# Nanobody variants against a Mesorhizobium KTSC domain-containing protein

Target sequence: MPSTSIRKTEYDPDKRVLSVWFVASGNRYEFEGVPPETFAAFRSAFAKGRYFNEHIRNRFRYRLADNNSG

Starting nanobody (VHH): QVQLQESGGGLVQAGGSLRLSCTTSGFTSSIPSMSWFRQAPGEEREFVGAIYIDFDLTDYADSVKGRFTISRDNAKNTFYLQMNSLKTEDTAVYYCAAQVRDPRTLNVTPGYTYWGQGTQVTVSS

This is the structural model for those sequences.
């Protein structure tokens, strides 16, 4: 069942940047250096919040990004 | 200078409760996450739990789930570890540790940059 804490994700395979939007804050965070295979596993995970905590959180440098940065 | 200071440790009987505090000072930007670790004599430091403020997530080691709760009071610059139903195996020095956000770039690097000095918790039977 999808985690309600994560609203959506997007992945840029050329830059290896994973964007994650969180439900509670509405914030988008960009995680750097995420391998394509890690994104594939994350996308396929049944419990995305648990996968995030175990394999993404505190594994990659990240930053708070502007939802309208363009 | 950034500082973390634990307090609230002491002697408590098994089944009892204790609340630890981690007071923060000197941070120039918001704290992305705060974690609690513990270390018993002759053992490696063990993760206890964390609050990931950026991600609105909490996580706990299996050994403490349902017994320990992490919270914070921003007005007091303090994080808490509420420990209930304490067991003798919870005896350890407890440390808080923080990630840091670069105030200029907003980047957060993996790992914990700042650590407290620790506070002793002793649970007697």
């Amino acid at each position: 069942m999808p985690s309600t804490s994560i609203r959506k994700t997007e992945y840029d395979p050329d830059k290896r940047v994973l964007s994650v939007w969180f439900v509670a804050s509405g914030n988008r965070y960009e995680f750097e250096g995420v391998p394509p295979e890690t994104f594939a596993a994350f996308r396929s995970a049944f419990a995305k919040g648990r996968y995030f905590n175990e394999h993404i959180r505190n594994r990659f440098r990240y930053r708070l990004a502007d939802n309208n940065s363009g | 200078q950034v500082q973390l200071q634990e307090s609230g440790g002491g002697l408590v009987q098994a089944g009892g409760s204790l609340r630890l505090s981690c007071t923060t000072s000197g941070f120039t930007s918001s704290i992305p996450s705060m974690s609690w670790f513990r270390q018993a004599p002759g053992e490696e430091r063990e993760f206890v739990g964390a609050i990931y403020i950026d991600f609105d997530l909490t996580d706990y080691a299996d050994s403490v789930k349902g017994r320990f709760t992490i919270s914070r009071d921003n007005a007091k610059n303090t994080f808490y570890l509420q420990m209930n139903s304490l067991k003798t195996e919870d005896t350890a020095v407890y440390y808080c540790a923080a990630q840091v956000r670069d105030p200029r770039t907003l980047n957060v690097t993996p790992g914990y940059t700042y650590w407290g000095q620790g506070t002793q918790v002793t649970v007697s039977s």

Numbering is sequential along each chain, not by an antibody scheme. All structures and outcomes here are computed predictions, not measurements.

## The site

In the starting design, CDR2 sets F55 among target F22, Y29, F31, F52, R57 and Y62, with binder Y52 and D54 making hydrogen bonds alongside. In CDR3, V108 pairs backbones with target Y62, and binder P110 rests on the target loop from N58 to R61.

## The CDR2 and CDR3 contacts

Mutant 1 carries Y52->D and D54->L in CDR2, which greatly reduce predicted affinity. Binder Y52 hydrogen-bonds to target R57, and binder D54 to target Y29 and Y62. With both replaced, the nanobody cannot be placed reliably, and neither replacement can be singled out.

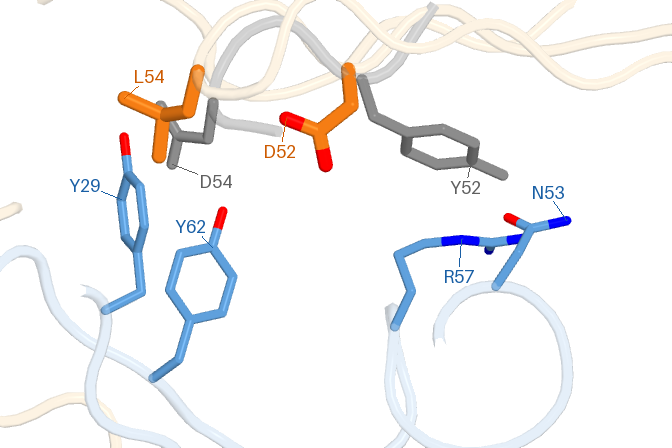
Y52->D and D54->L overlaid on the earlier pose, with old side chains gray, new ones orange, and target Y29, N53, R57 and Y62 blue. Dashes in these pictures mark polar contacts in a single prediction; only those that persist from model to model count as bonds in the text.

In mutant 2, N107->I in CDR3, the modelled interaction benefits. Asparagine touches only target R61, whereas isoleucine also reaches R63, and binder T109 now meets R61 too. The nonpolar side chain probably suits the aliphatic stems of these arginines. This becomes the working design.

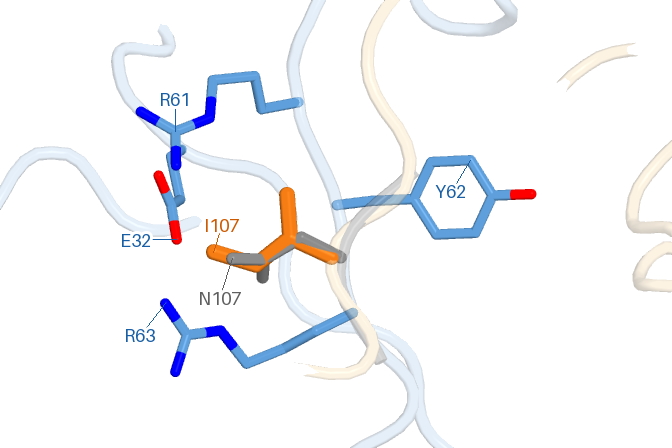
N107->I beside target E32, R61, Y62 and R63.

If V108->Y and P110->Q are made (mutant 3), the nanobody is predicted to bind far worse. No dependable pose emerges. These CDR3 positions hold target Y62 and the preceding loop, so extra bulk or loss of proline's rigid ring may spoil the fit.

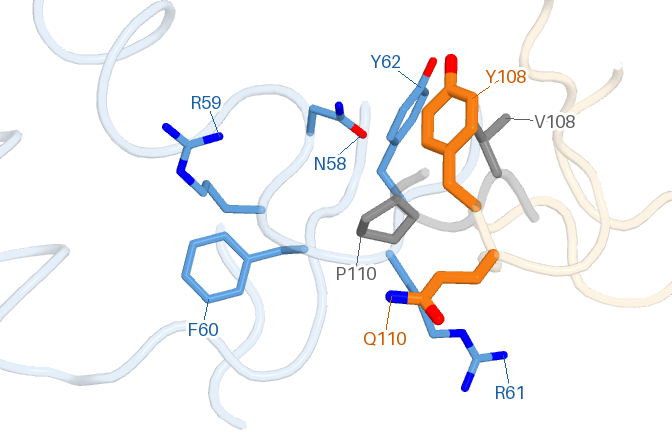
V108->Y and P110->Q overlaid on the earlier pose, along target N58 to Y62.

Mutant 4, F55->L with D59->T, is expected to weaken binding sharply. In the working design, F55 fills the target's aromatic pocket and D59 forms a salt bridge with target R57. The mutant's placement is uncertain, but it lacks both the ring and the charge.

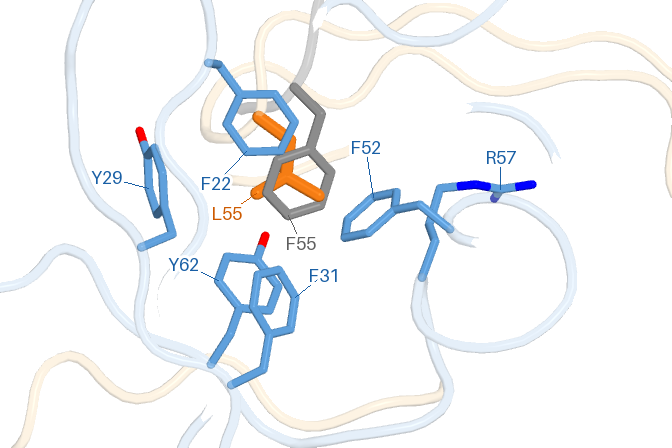
F55->L among target F22, Y29, F31, F52, R57 and Y62.

Swapping in Y52->W and F55->D (mutant 5) gives a much weaker predicted binder. Its contacts cannot be assigned. Burying a carboxylate among the target's aromatic rings is probably costly, and tryptophan may not reproduce tyrosine's hydrogen bond to target R57.

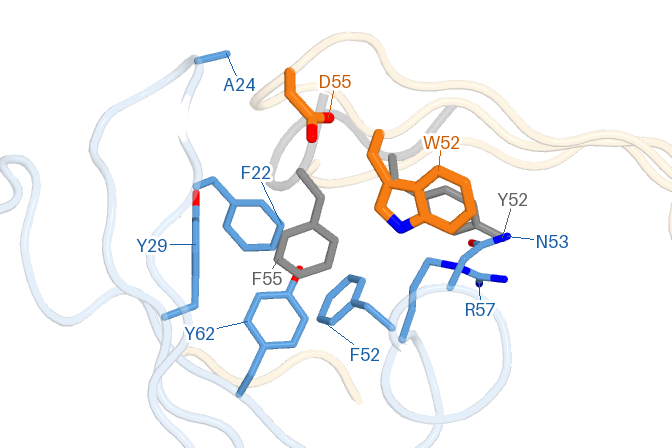
Y52->W and F55->D overlaid on the earlier pose, near target F22, Y29, F52, R57 and Y62.

## The rim of the aromatic pocket

Mutant 6, D54->F with L106->M, is predicted to bind more loosely than the working design. Binder F54 keeps the backbone hydrogen bond and packing with target Y29 but loses target Y62, while binder M106 stays marginal. Elsewhere, the salt bridge to target R57, a hydrogen bond to target N58 and binder T109's packing disappear.

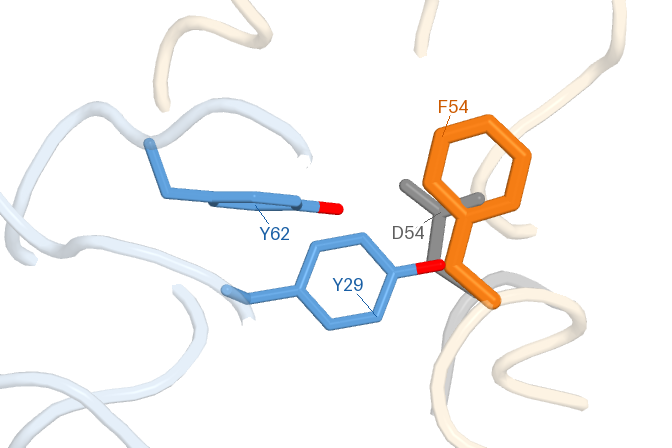
D54->F beside target Y29 and Y62.

The D54->Y and D56->V replacements (mutant 7) are roughly neutral for predicted affinity. Tyrosine packs against target Y29 and Y62 but lacks aspartate's hydrogen bond to Y62, and valine settles against target A24 and S25. New packing may offset the lost bond. Neither replacement is kept.

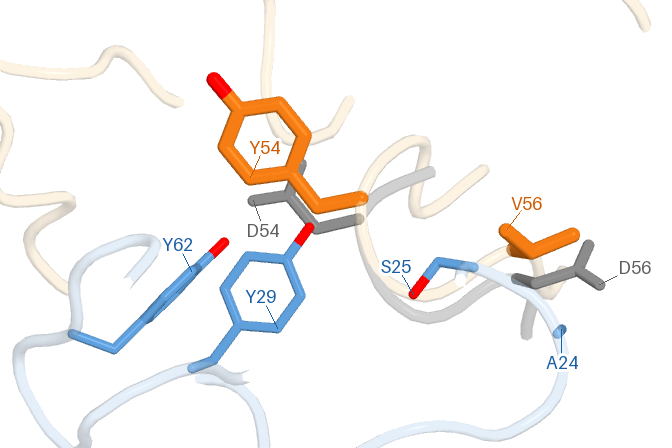
D54->Y and D56->V near target A24, S25, Y29 and Y62.

With P32->N, Y52->F and Y112->F (mutant 8), the modelled interaction suffers badly. N32 in CDR1 gains a hydrogen bond to target Y62, but binder D54 stops packing there. Binder F52 still lies on target R57 without bonding to it, and binder position 112 still only grazes target N58. The missing hydroxyl at 52 is a plausible cause, though not isolated.

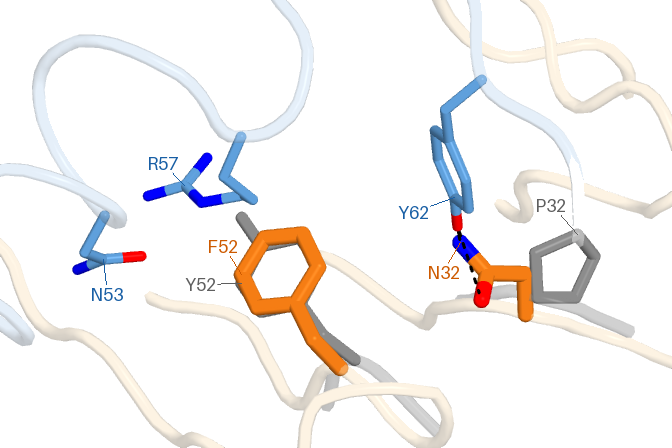
Y52->F and P32->N near target N53, R57 and Y62.

If D56->G and T113->M are made (mutant 9), the nanobody is predicted to bind better. The contacts do not explain why: glycine only brushes target S3 and A24, and methionine makes no lasting contact. Binder Y52 shifts its hydrogen bond from target R57 to N58, while binder Q99 and I107 lose their hold on target N58 and R63, respectively. Both replacements enter the working design.

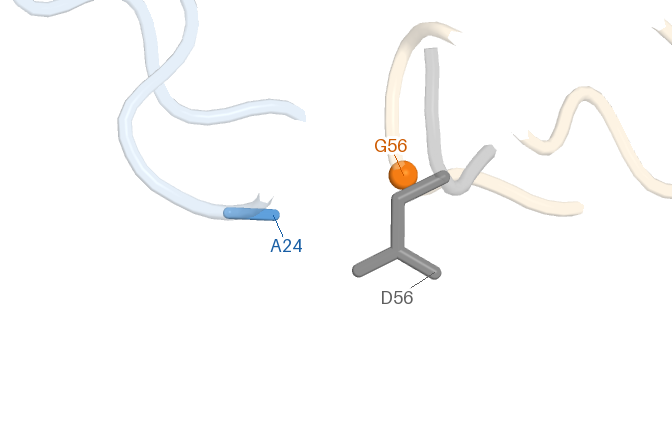
D56->G beside target A24.

## Target Y62 and the pocket interior

Mutant 10, Q99->M with V108->Y, is expected to weaken binding greatly. Methionine packs against target Y62, tyrosine retains the backbone pairing with it, and binder D54 loses its packing there. Crowding is possible, but these modest shifts hardly account for so large a drop.

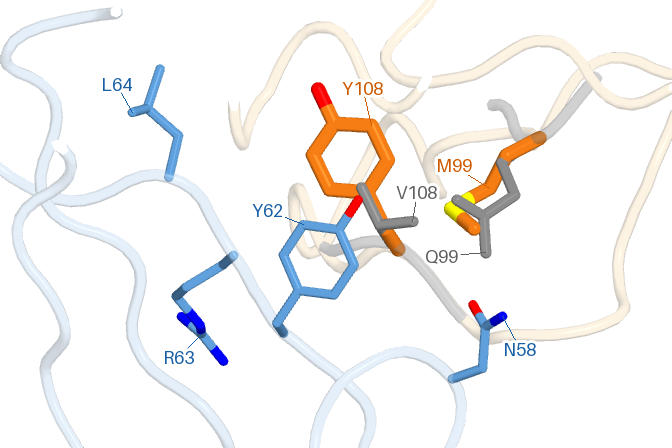
Q99->M and V108->Y near target N58, Y62, R63 and L64.

Swapping in F55->L alone (mutant 11) leaves a far weaker predicted binder. No convincing complex forms, and here the cause is isolated. Leucine is hydrophobic too, so the target pocket appears to need the size and flat face of phenylalanine.

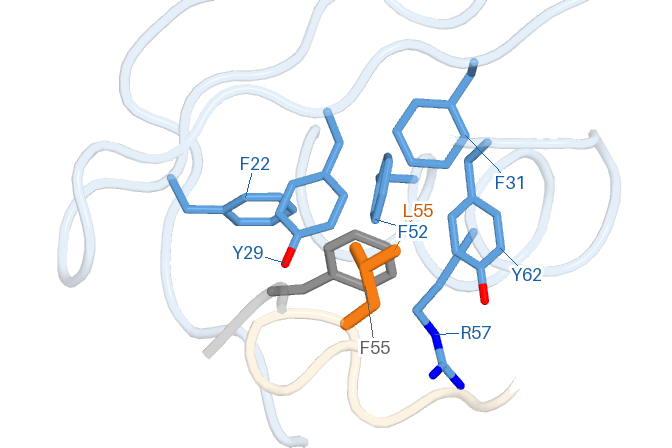
F55->L surrounded by target F22, Y29, F31, F52, R57 and Y62.

Mutant 12 combines F55->M, L106->G and I107->E, and its computed binding is much looser. The pose is unresolved. Losing the ring could suffice, as in mutant 11, although glutamate also replaces a nonpolar contact with target R61.

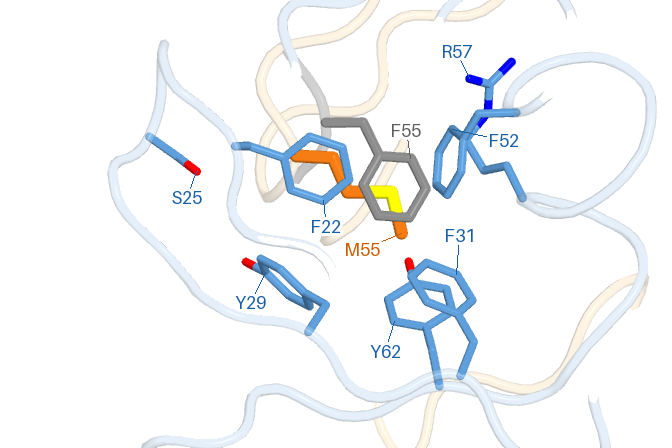
F55->M among target F22, Y29, F31, F52, R57 and Y62.

## The CDR2 flank and the target's arginine pair

The G56->H, L57->I and I107->R replacements (mutant 13) enhance predicted affinity. Histidine lies against target A24 and S25. Isoleucine keeps leucine's contacts with target T4 and R57 and adds F52 and N53. Arginine packs along target R61 and R63 and forms a salt bridge with E32, though it sits near R61's like charge. All three are carried forward, with their separate contributions unknown.

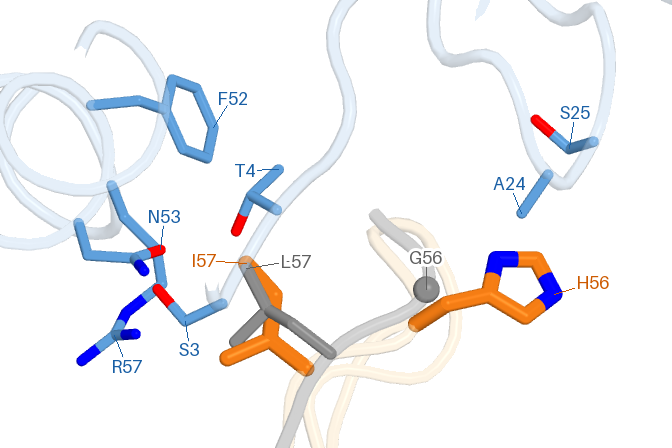
G56->H and L57->I near target T4, A24, S25, F52, N53 and R57.

With D54->L and R107->E (mutant 14), the modelled interaction suffers severely. There is no trustworthy pose to inspect. Leucine cannot supply aspartate's hydrogen bond to target Y62, and glutamate could turn attraction to target E32 into repulsion.

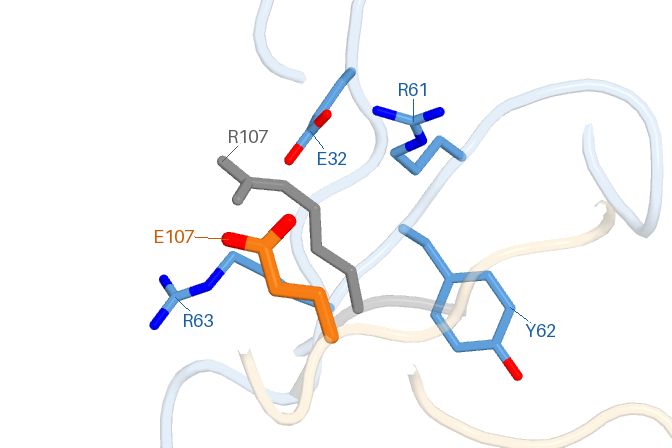
R107->E overlaid on the earlier pose, beside target E32, R61, Y62 and R63.

If I57->N and T105->Q are made (mutant 15), predicted binding is far worse. The nanobody finds no well-defined position. Binder I57 packs against target T4, F52, N53 and R57, whereas binder T105 merely skims target R63, so a polar residue at 57 is the likelier cause.

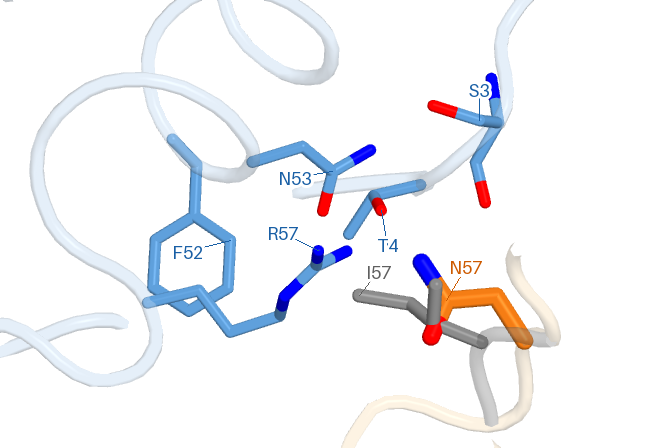
I57->N overlaid on the earlier pose, near target S3, T4, F52, N53 and R57.

H56->G (mutant 16) is expected to leave binding about as is. Packing against target A24 and S25 vanishes, and hydrogen bonds rearrange elsewhere. This suggests that mutant 13 owes its gain to binder position 57, 107 or both. The working design keeps H56.

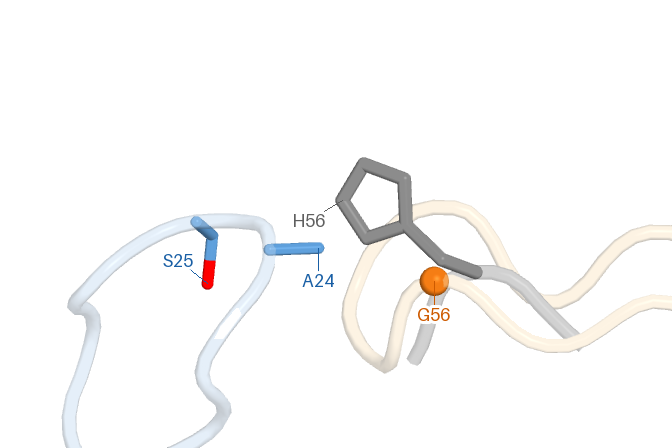
H56->G beside target A24 and S25.

Swapping in L106->G and R107->I (mutant 17) yields a stronger predicted binder. Glycine gives up leucine's packing and backbone hydrogen bond with target L64. Isoleucine loses the salt bridge to target E32 but still covers R61 and R63, while binder T109 and P110 gain packing against target R61 and R59, respectively. Less charge repulsion or a more flexible loop may help CDR3 settle. Both replacements are kept.

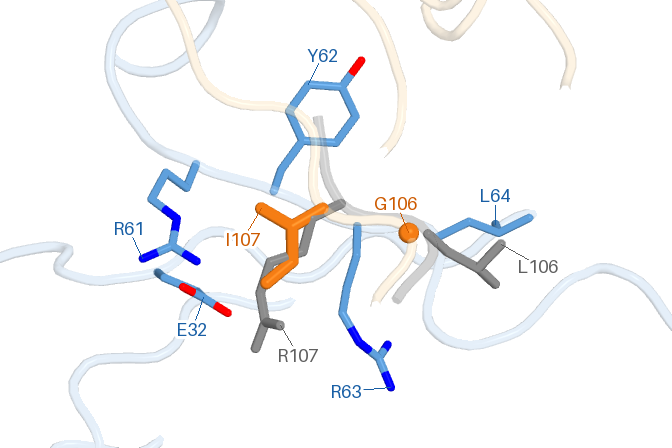
L106->G and R107->I near target E32, R61, Y62, R63 and L64.

## The whole interface

Mutant 17 is the best design overall, with far better predicted binding than the start. It carries D56->H, L57->I, L106->G, N107->I and T113->M.

Final sequence: QVQLQESGGGLVQAGGSLRLSCTTSGFTSSIPSMSWFRQAPGEEREFVGAIYIDFHITDYADSVKGRFTISRDNAKNTFYLQMNSLKTEDTAVYYCAAQVRDPRTGIVTPGYMYWGQGTQVTVSS

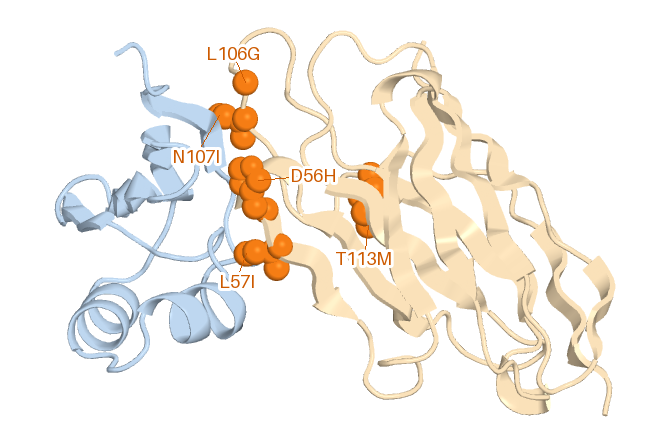
The final complex, with the target pale blue, the binder pale orange and side chains that differ from the start as orange spheres.

In CDR2, the predictions favor phenylalanine at 55 for the target's aromatic pocket and a branched hydrophobic residue at 57. They also support keeping binder Y52 and D59 against target R57, and binder D54 against target Y29 and Y62, although that evidence comes from combined replacements and tyrosine at 54 is tolerated alongside V56. Binder position 56 is permissive.

In CDR3, they favor isoleucine at 107 across target R61 and R63, with binder V108 paired to target Y62 and binder P110 on the adjoining target loop.

The clearest thing to avoid is losing the binder's ring at 55. Glutamate at 107, tyrosine at 108, leucine at 54, asparagine at 57 and replacements of Y52 appear only in mutants with much weaker predicted binding, though none is tested alone.